A nanobody against a class IV aminotransferase

The surface covered by this nanobody lay on a class IV aminotransferase from Odoribacteraceae. It comprised helices bearing both charged and hydrophobic side chains, together with an adjoining loop.

Target sequence: MNTGRFYKRYIYRFSRFEDIMRESMQFIETIKISEGYPCHLEFHIRRMQETLQSMGMPMPELQAGLFLPPAGLRNGVVKCRVVYDPAGICGVEFAAYRPRVIRALKVVDDDDIVYPYKSADRSMLMKLYEKRGDCDDVLIVKDGFLTDTSYSNVVLSRRGEFYTPDTYLLDGTKRRFLLQQGLIRACPVRVADLYTYDRVYLINAMLDLEDEVAIPVDRIVK

Starting nanobody: QVQLQESGGGLVQPGGSLRLSCAASGSSFSIYLSGWYRQAPGKQREQVATIWSGGSTDYADSVKGRFTISRDNAKNTVYLQMNSLKPEDTAVYYCNALVLTSSDLFKFSWGQGTQVTVSS

Backbone model:
């Protein structure tokens, strides 16, 4: 047996393994900056803590200046994207926010999907997103229940009431905020009951319920 | 530096009540969110209750309806009123707070913990 040859291949594979582990250990916070100020910052920092704690890692101290946009991006709505891992902040990016236009959603099933932390590895979500066909995004169903789109939690309206799936994939910061304000109510939503609702609202850190990014249920294709 | 000091733990019979306090002290800080966590032997630390800067609250499912978190801003103190205590509530209880220091650092500060024992 060639021990030298085995060592070389083992070292190479170990190096690739470390790269895979590093990529899967990165996480994202997307923070709305409104008129130069971060919105719901304590929810984002708390989610960073919860994510790192799930891995047995401490939360790093964060300079508040990390969330200060460049001088040319302090008016209007700006997207702040923070990438971090257990060793700390990997990068921060600011960009003027331009909302996506979403008019139709494609229902896709995946009983194996998991996305409990906002991982930088979005490959499983993107695989489902590619099944959207002529629609603008997907509405993911797991075990017969609605979950999320590829980029948002959802809120369903019916008779002036607002409901959010308690079967979400990711516990979004906006979702948590709206529940705490009593503006929406968590419940299981079966895909079989989808068309008993009026509209599906998209919410995330950049999208408020009041932005009315909402899709009538007759524009949601099974 | 912000220091958090828990008090109010102890031994109580099932069905009893305790009130935990967490006093924050130090110079020049802002407190954003505060909360209570607990850790039983051999288990991971778990969230019990949180109070956000705007006053909204949330609770772990296992304590909803029995525990109440509250805050006295004048005293920089957070409370956990624990009612209808069960043996399963036995743990070390930790308070924590997200603070912004005078050096413009966001950090979580933790207390040292207070033991709660509910004996059957």
């Amino acid at each position: 047996m060639n021990t030298g040859r085995f060592y070389k291949r083992y070292i190479y594979r170990f190096s690739r393994f470390e790269d895979i582990m590093r990529e899967s250990m990165q996480f994202i916070e997307t923070i709305k900056i409104s008129e130069g100020y971060p919105c719901h910052l304590e929810f984002h920092i708390r989610r960073m803590q919860e994510t790192l704690q799930s891995m047995g890692m401490p939360m790093p101290e964060l300079q508040a200046g990390l969330f200060l946009p460049p001088a040319g991006l302090r008016n209007g709505v700006v997207k702040c994207r923070v990438v971090y891992d257990p060793a700390g902040i990997c990068g921060v990016e600011f960009a003027a926010y331009r909302p996506r236009v979403i008019r139709a959603l494609k229902v896709v099933d995946d009983d194996d999907i998991v996305y409990p932390y906002k991982s930088a590895d979005r490959s499983m979500l993107m695989k489902l997103y590619e099944k959207r066909g002529d629609c603008d995004d997907v509405l993911i169903v797991k075990d017969g229940f609605l979950t999320d789109t590829s980029y948002s939690n959802v809120v369903l309206s019916r008779r002036g009431e607002f409901y959010t799936p308690d079967t979400y994939l990711l516990d979004g910061t906006k979702r948590r905020f709206l529940l705490q304000q009593g503006l929406i109510r968590a419940c299981p939503v079966r895909v079989a009951d989808l068309y008993t609702y009026d509209r599906v609202y998209l919410i995330n850190a950049m999208l408020d319920l009041e932005d009315e990014v909402a899709i009538p249920v007759d524009r949601i294709v099974k | 530096q912000v220091q958090l000091q828990e008090s109010g733990g102890g031994l109580v019979q099932p069905g009893g009540s305790l009130r935990l306090s967490c006093a924050a002290s130090g110079s020049s800080f802002s407190i954003y969110l505060s909360g209570w966590y607990r850790q039983a032997p051999g288990k991971q630390r778990e969230q019990v209750a949180t109070i956000w800067s705007g006053g909204s609250t949330d609770y772990a499912d296992s304590v909803k309806g029995r525990f109440t978190i509250s805050r006295d801003n004048a005293k920089n103190t957070v409370y956990l009123q624990m009612n209808s205590l069960k043996p399963e509530d036995t743990a070390v209880y930790y308070c924590n707070a997200l603070v912004l220091t005078s050096s413009d650092l966001f950090k979580f500060s933790w207390g040292q913990g207070t033991q709660v024992t509910v004996s059957s």

All structures and effects on binding were computed rather than measured. Each variant was compared with the parent sequence, meaning the best design up to that point.

1. The predicted effect of Y32R, S103G and D104W on binding was negative. In CDR1, R32 formed a salt bridge with target E42, which tyrosine had only grazed. In CDR3, G103 stayed marginal, while W104 kept the backbone hydrogen bond to target A64 and added packing. However, CDR2 lost hydrogen bonds from S53 to target E42 and from S56 and D58 to target Q180, which may have outweighed the gains.

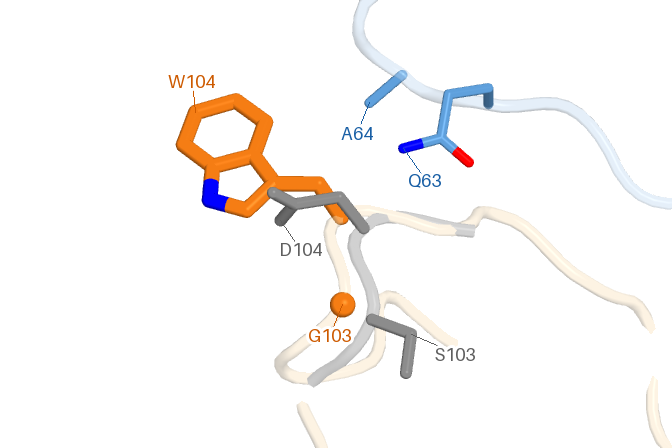
D104W and S103G are shown with old side chains in gray, new ones in orange, and target Q63 and A64 in blue. In every panel, a dashed line is a polar contact in that particular model; a bond that most other predictions lack is treated as absent in the text.

2. The variant carrying L33N and F106W fell far below the parent sequence in predicted binding, and could not be placed reliably on the target. Binder L33 had rested against target E42 and R46, and binder F106 among target L41, I45, A64 and F67. Tryptophan may have crowded that hydrophobic patch, or asparagine may have packed less well than leucine.

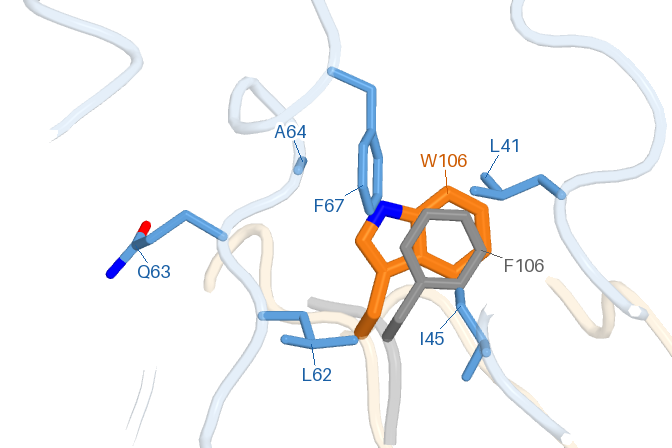
F106W is shown with target L41, I45, L62, Q63, A64 and F67.

3. When D58E and D104G were modeled, they appeared to enhance binding, and both were carried forward. One methylene longer than aspartate, E58 in CDR2 kept the hydrogen bond to target Q180 and formed a salt bridge with target R176. G104 preserved the backbone bond to target A64, and neighboring L105 gained packing against target L62. The salt bridge was a plausible cause, although neither change was tested alone.

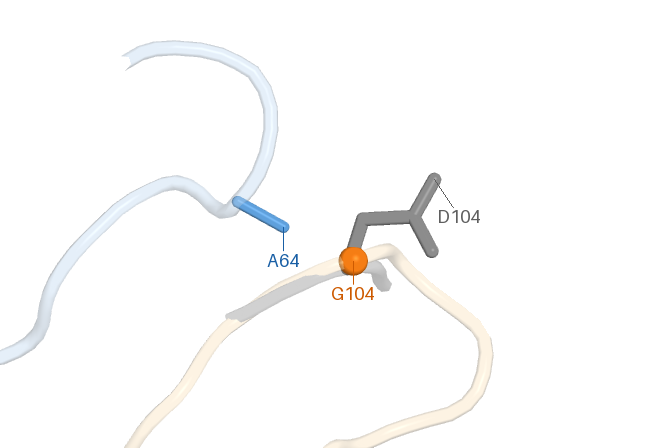
D104G is shown beside target A64.

4. For Y32N and S53G, the computed verdict was a loss. Binder position 32 still only brushed target E42, but glycine at 53 lacked the hydroxyl that had bonded to this glutamate and kept just its backbone bond. Binder L33 also lost a backbone bond to E42, and binder L105 its packing against target L62.

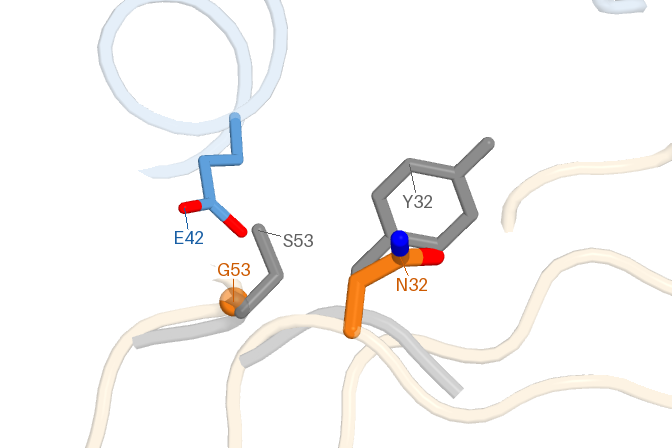
S53G and Y32N are shown near target E42, with the old binder laid onto the new pose.

5. The combination S53A, G104L and F108L had a strongly unfavorable predicted effect, leaving no dependable binding arrangement. In the parent sequence, the S53 hydroxyl had bonded to target E42, and F108 in CDR3 had lain against target I45, Q49 and M59. Losing either the hydroxyl or the ring could have mattered, as could adding leucine at 104.

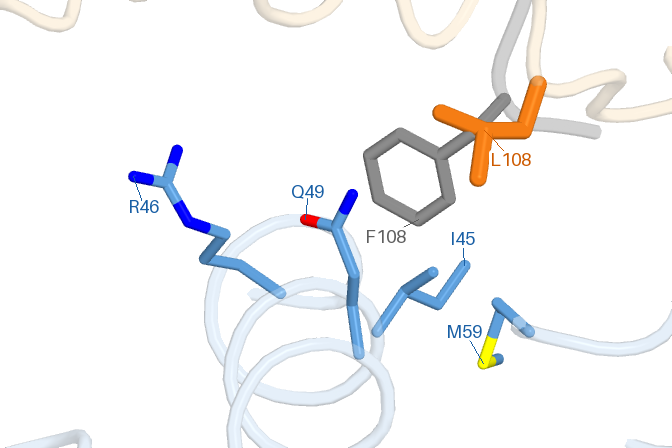
F108L is overlaid on the earlier design's pose, with target I45, R46, Q49 and M59.

6. The W52F and F108Y variant was predicted to perform better than the parent sequence, and replaced it. The smaller F52 in CDR2 still covered target E42, F43 and Q180, but gave up tryptophan's contacts with R46 and R176 and its hydrogen bond to Q180. Y108 held target Q49 and M59 but released I45. In the framework, Y37 switched its hydrogen bond from target R46 to E50, Q44 bonded to the backbone of target S54, and R45 packed against target Q53. The benefit may have come from this wider resettling.

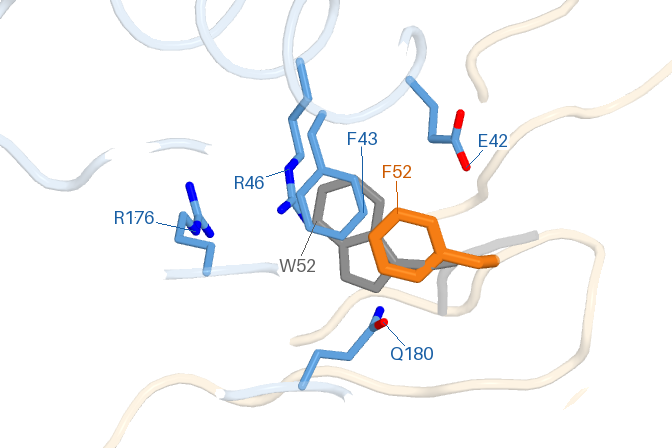
W52F is shown with target E42, F43, R46, R176 and Q180.

7. The computed effect of S30R, I31T and G104Y was positive, and all three entered the parent sequence. CDR1 positions 30 and 31 made no lasting target contact before or after, and Y104 kept glycine's backbone bond to target A64. Binder Y108 gained packing against target I45 and R46, suggesting an indirect effect that the changed residues' own contacts did not explain.

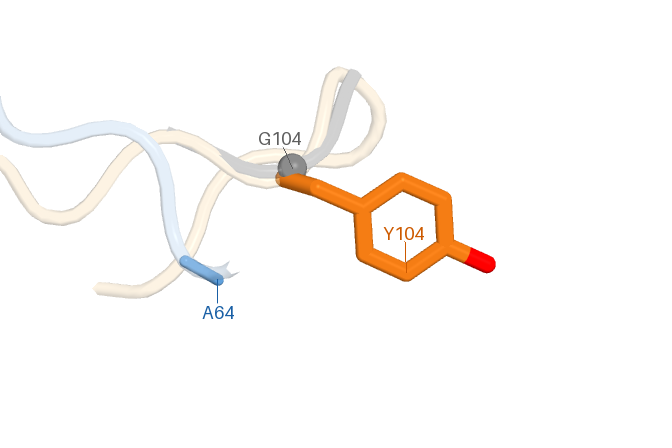
G104Y is shown beside target A64.

8. With E58Q, S103D and Y108H, predicted binding stood far below that of the parent sequence, and no convincing complex emerged. Binder E58 had by now paired with both R46 and R176 of the target, salt bridges that neutral glutamine could not supply. Histidine offered a smaller, more polar ring to target I45, R46, Q49 and M59, while D103 put a charge where serine had skimmed target Q63. Any of these could have contributed.

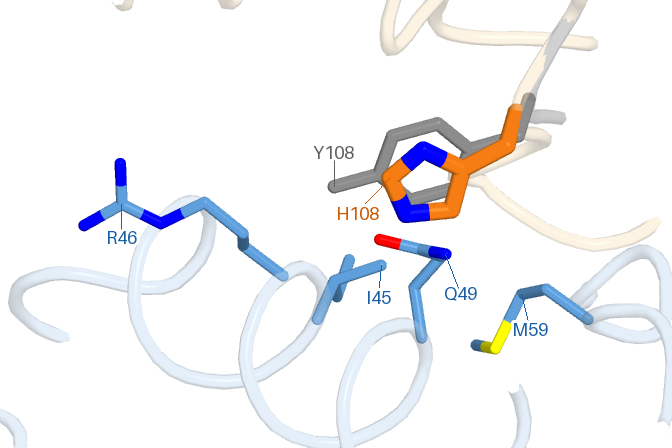
Y108H is overlaid on the earlier design's pose, with target I45, R46, Q49 and M59.

9. Modeled together, L98F and F106L appeared to impair binding severely, leaving the nanobody's position uncertain. Both CDR3 residues had contacted target I45, with L98 also meeting target E42 and F106 covering the hydrophobic patch. Exchanging them preserved overall hydrophobicity, which suggested that shape mattered at one or both sites.

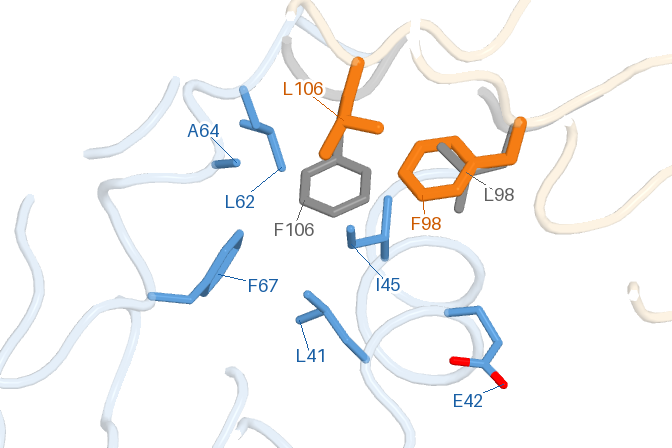
F106L and L98F are overlaid on the earlier design's pose, with target L41, E42, I45, L62, A64 and F67.

10. For K107T and Y108W, the predicted verdict was a large loss, with no trustworthy placement. Threonine could not reproduce the salt bridge from binder K107 to target E61, and tryptophan may have been too bulky for the surface that Y108 had occupied.

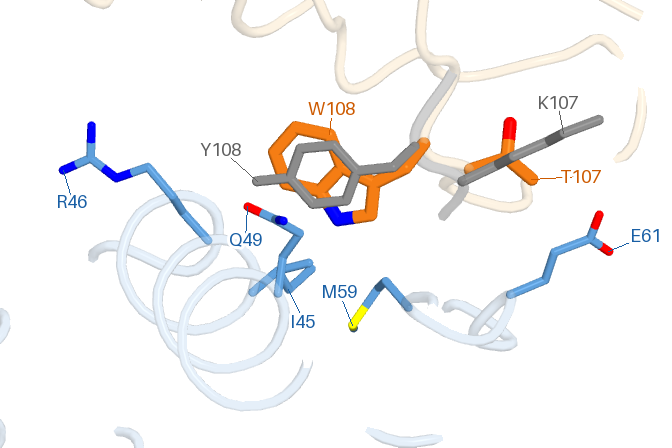
Y108W and K107T are overlaid on the earlier design's pose, with target I45, R46, Q49, M59 and E61.

11. The set F52L, E58L and L98F was computed to be highly unfavorable, and its contacts could not be established. It removed the ring lying against target E42, F43 and Q180 and the charge facing target R46 and R176, while adding bulk beside target I45. L98F had again accompanied a large loss, but again not alone.

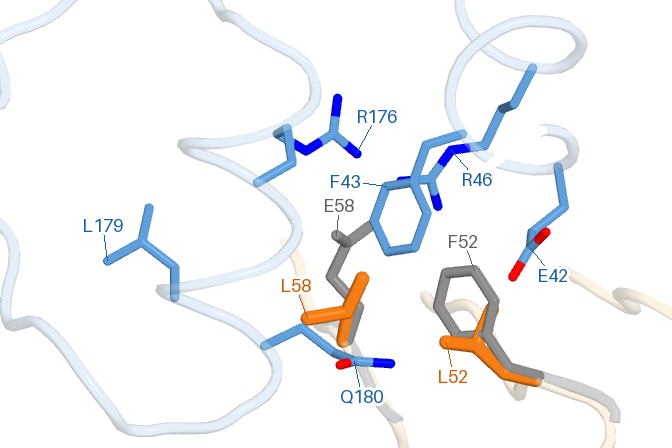
F52L and E58L are overlaid on the earlier design's pose, with target E42, F43, R46, R176, L179 and Q180.

12. The E58M, Y104V and Y108L variant was predicted to perform worse than the parent sequence, and it docked differently. M58 left the arginine pair for target Y37, P38 and A64. V104 moved from target A64 to Q49 and Q53, and L108 lay against target E42 and R46. Losing the salt bridges or the ring at 108 may have loosened the original orientation.

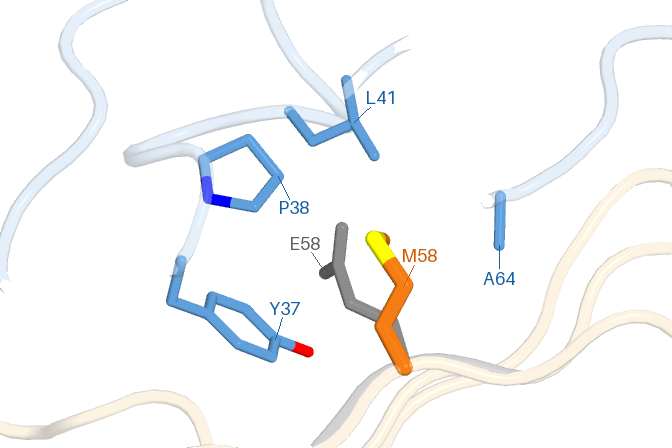
E58M is shown with target Y37, P38, L41 and A64, with the old binder laid onto the new pose.

13. The predicted effect of L33I, S56A and Y104F was negative. I33 kept the packing against target E42 and R46, and F104 the backbone bond to target A64, but A56 touched target Q180 without serine's hydrogen bond. Binder L98 also lost contact with target E42, and binder Y108 with target R46. New hydrogen bonds from binder Y37 and S53 to target Q49 and E42, respectively, apparently did not compensate.

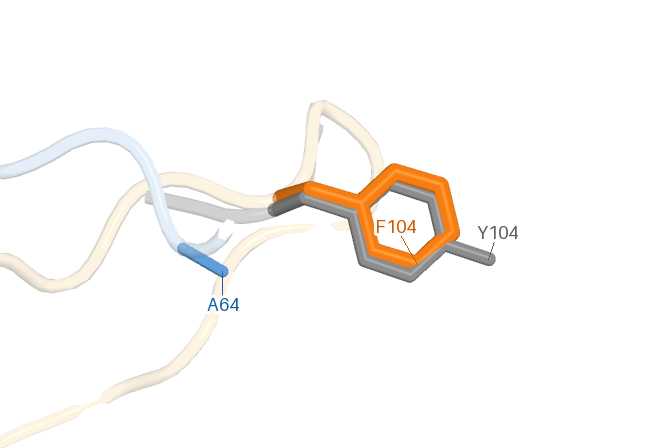
Y104F is shown beside target A64.

14. The variant with S56T, E58D and Y108K greatly underperformed the parent sequence in predicted binding, and found no well-defined position. Threonine added a branch beside target Q180, aspartate shortened the reach toward the target arginines, and lysine replaced a packed ring with a flexible, charged chain. The starting design had docked with D58, so aspartate alone seemed an incomplete explanation.

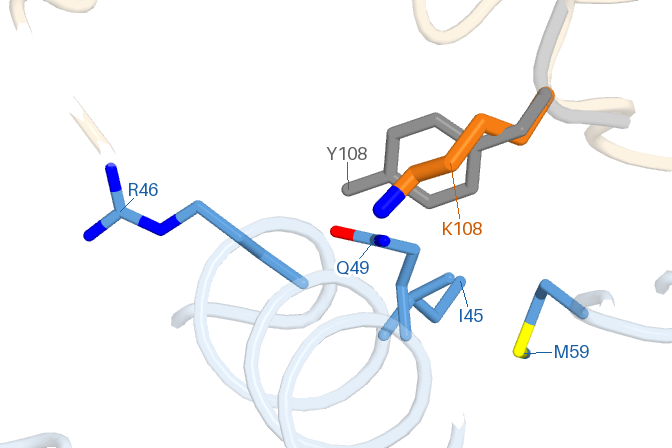
Y108K is overlaid on the earlier design's pose, with target I45, R46, Q49 and M59.

15. When F52I, T57N and Y104H were modeled, they appeared to weaken binding greatly. I52 retained target E42 and F43 but lost Q180, against which binder E58 now packed. N57 remained peripheral, and H104 kept the backbone bond to target A64. Binder Y32 and L33 lost their packing against target E42, and binder Y37 its bond to target E50, suggesting a disturbance that spread beyond CDR2.

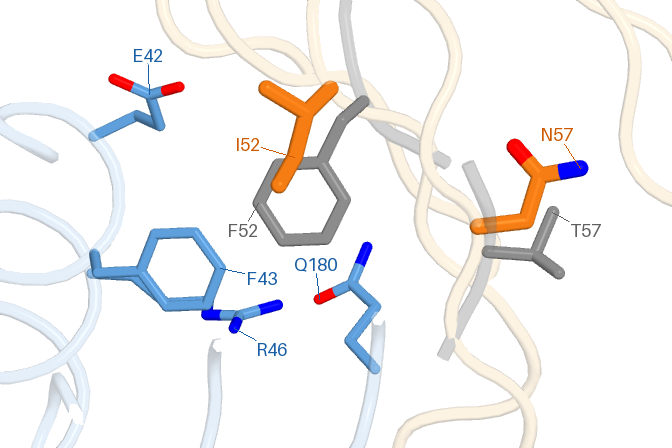
F52I and T57N are shown with target E42, F43, R46 and Q180.

The best design was variant 7, predicted to bind far better than the starting nanobody and modeled with a confident interface. It carried S30R, I31T, W52F, D58E, D104Y and F108Y.

Final sequence: QVQLQESGGGLVQPGGSLRLSCAASGSSFRTYLSGWYRQAPGKQREQVATIFSGGSTEYADSVKGRFTISRDNAKNTVYLQMNSLKPEDTAVYYCNALVLTSSYLFKYSWGQGTQVTVSS

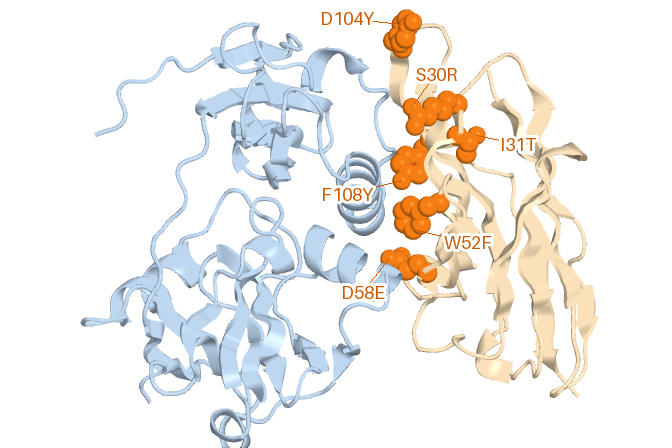
The final complex is shown with the target in pale blue, the binder in pale orange, and side chains that differ from the start as orange spheres.

The predictions favored a CDR3 with L98 and F106 against the hydrophobic surface around target I45, K107 opposite target E61, and Y108 across target I45, R46, Q49 and M59. Binder position 104 bonded through its backbone, and improved variants carried either glycine or tyrosine there. Elsewhere they favored L33 against target E42 and R46, F52 beside target F43, a hydroxyl at 56 for target Q180, and glutamate at 58 for target R46 and R176.

Because changes always came in groups, these preferences remained inferences. The predictions argued against removing the binder's charge at 58 or 107, putting aliphatic residues in place of its rings at 52, 106 or 108, enlarging L98, or introducing tryptophan at 106 or 108.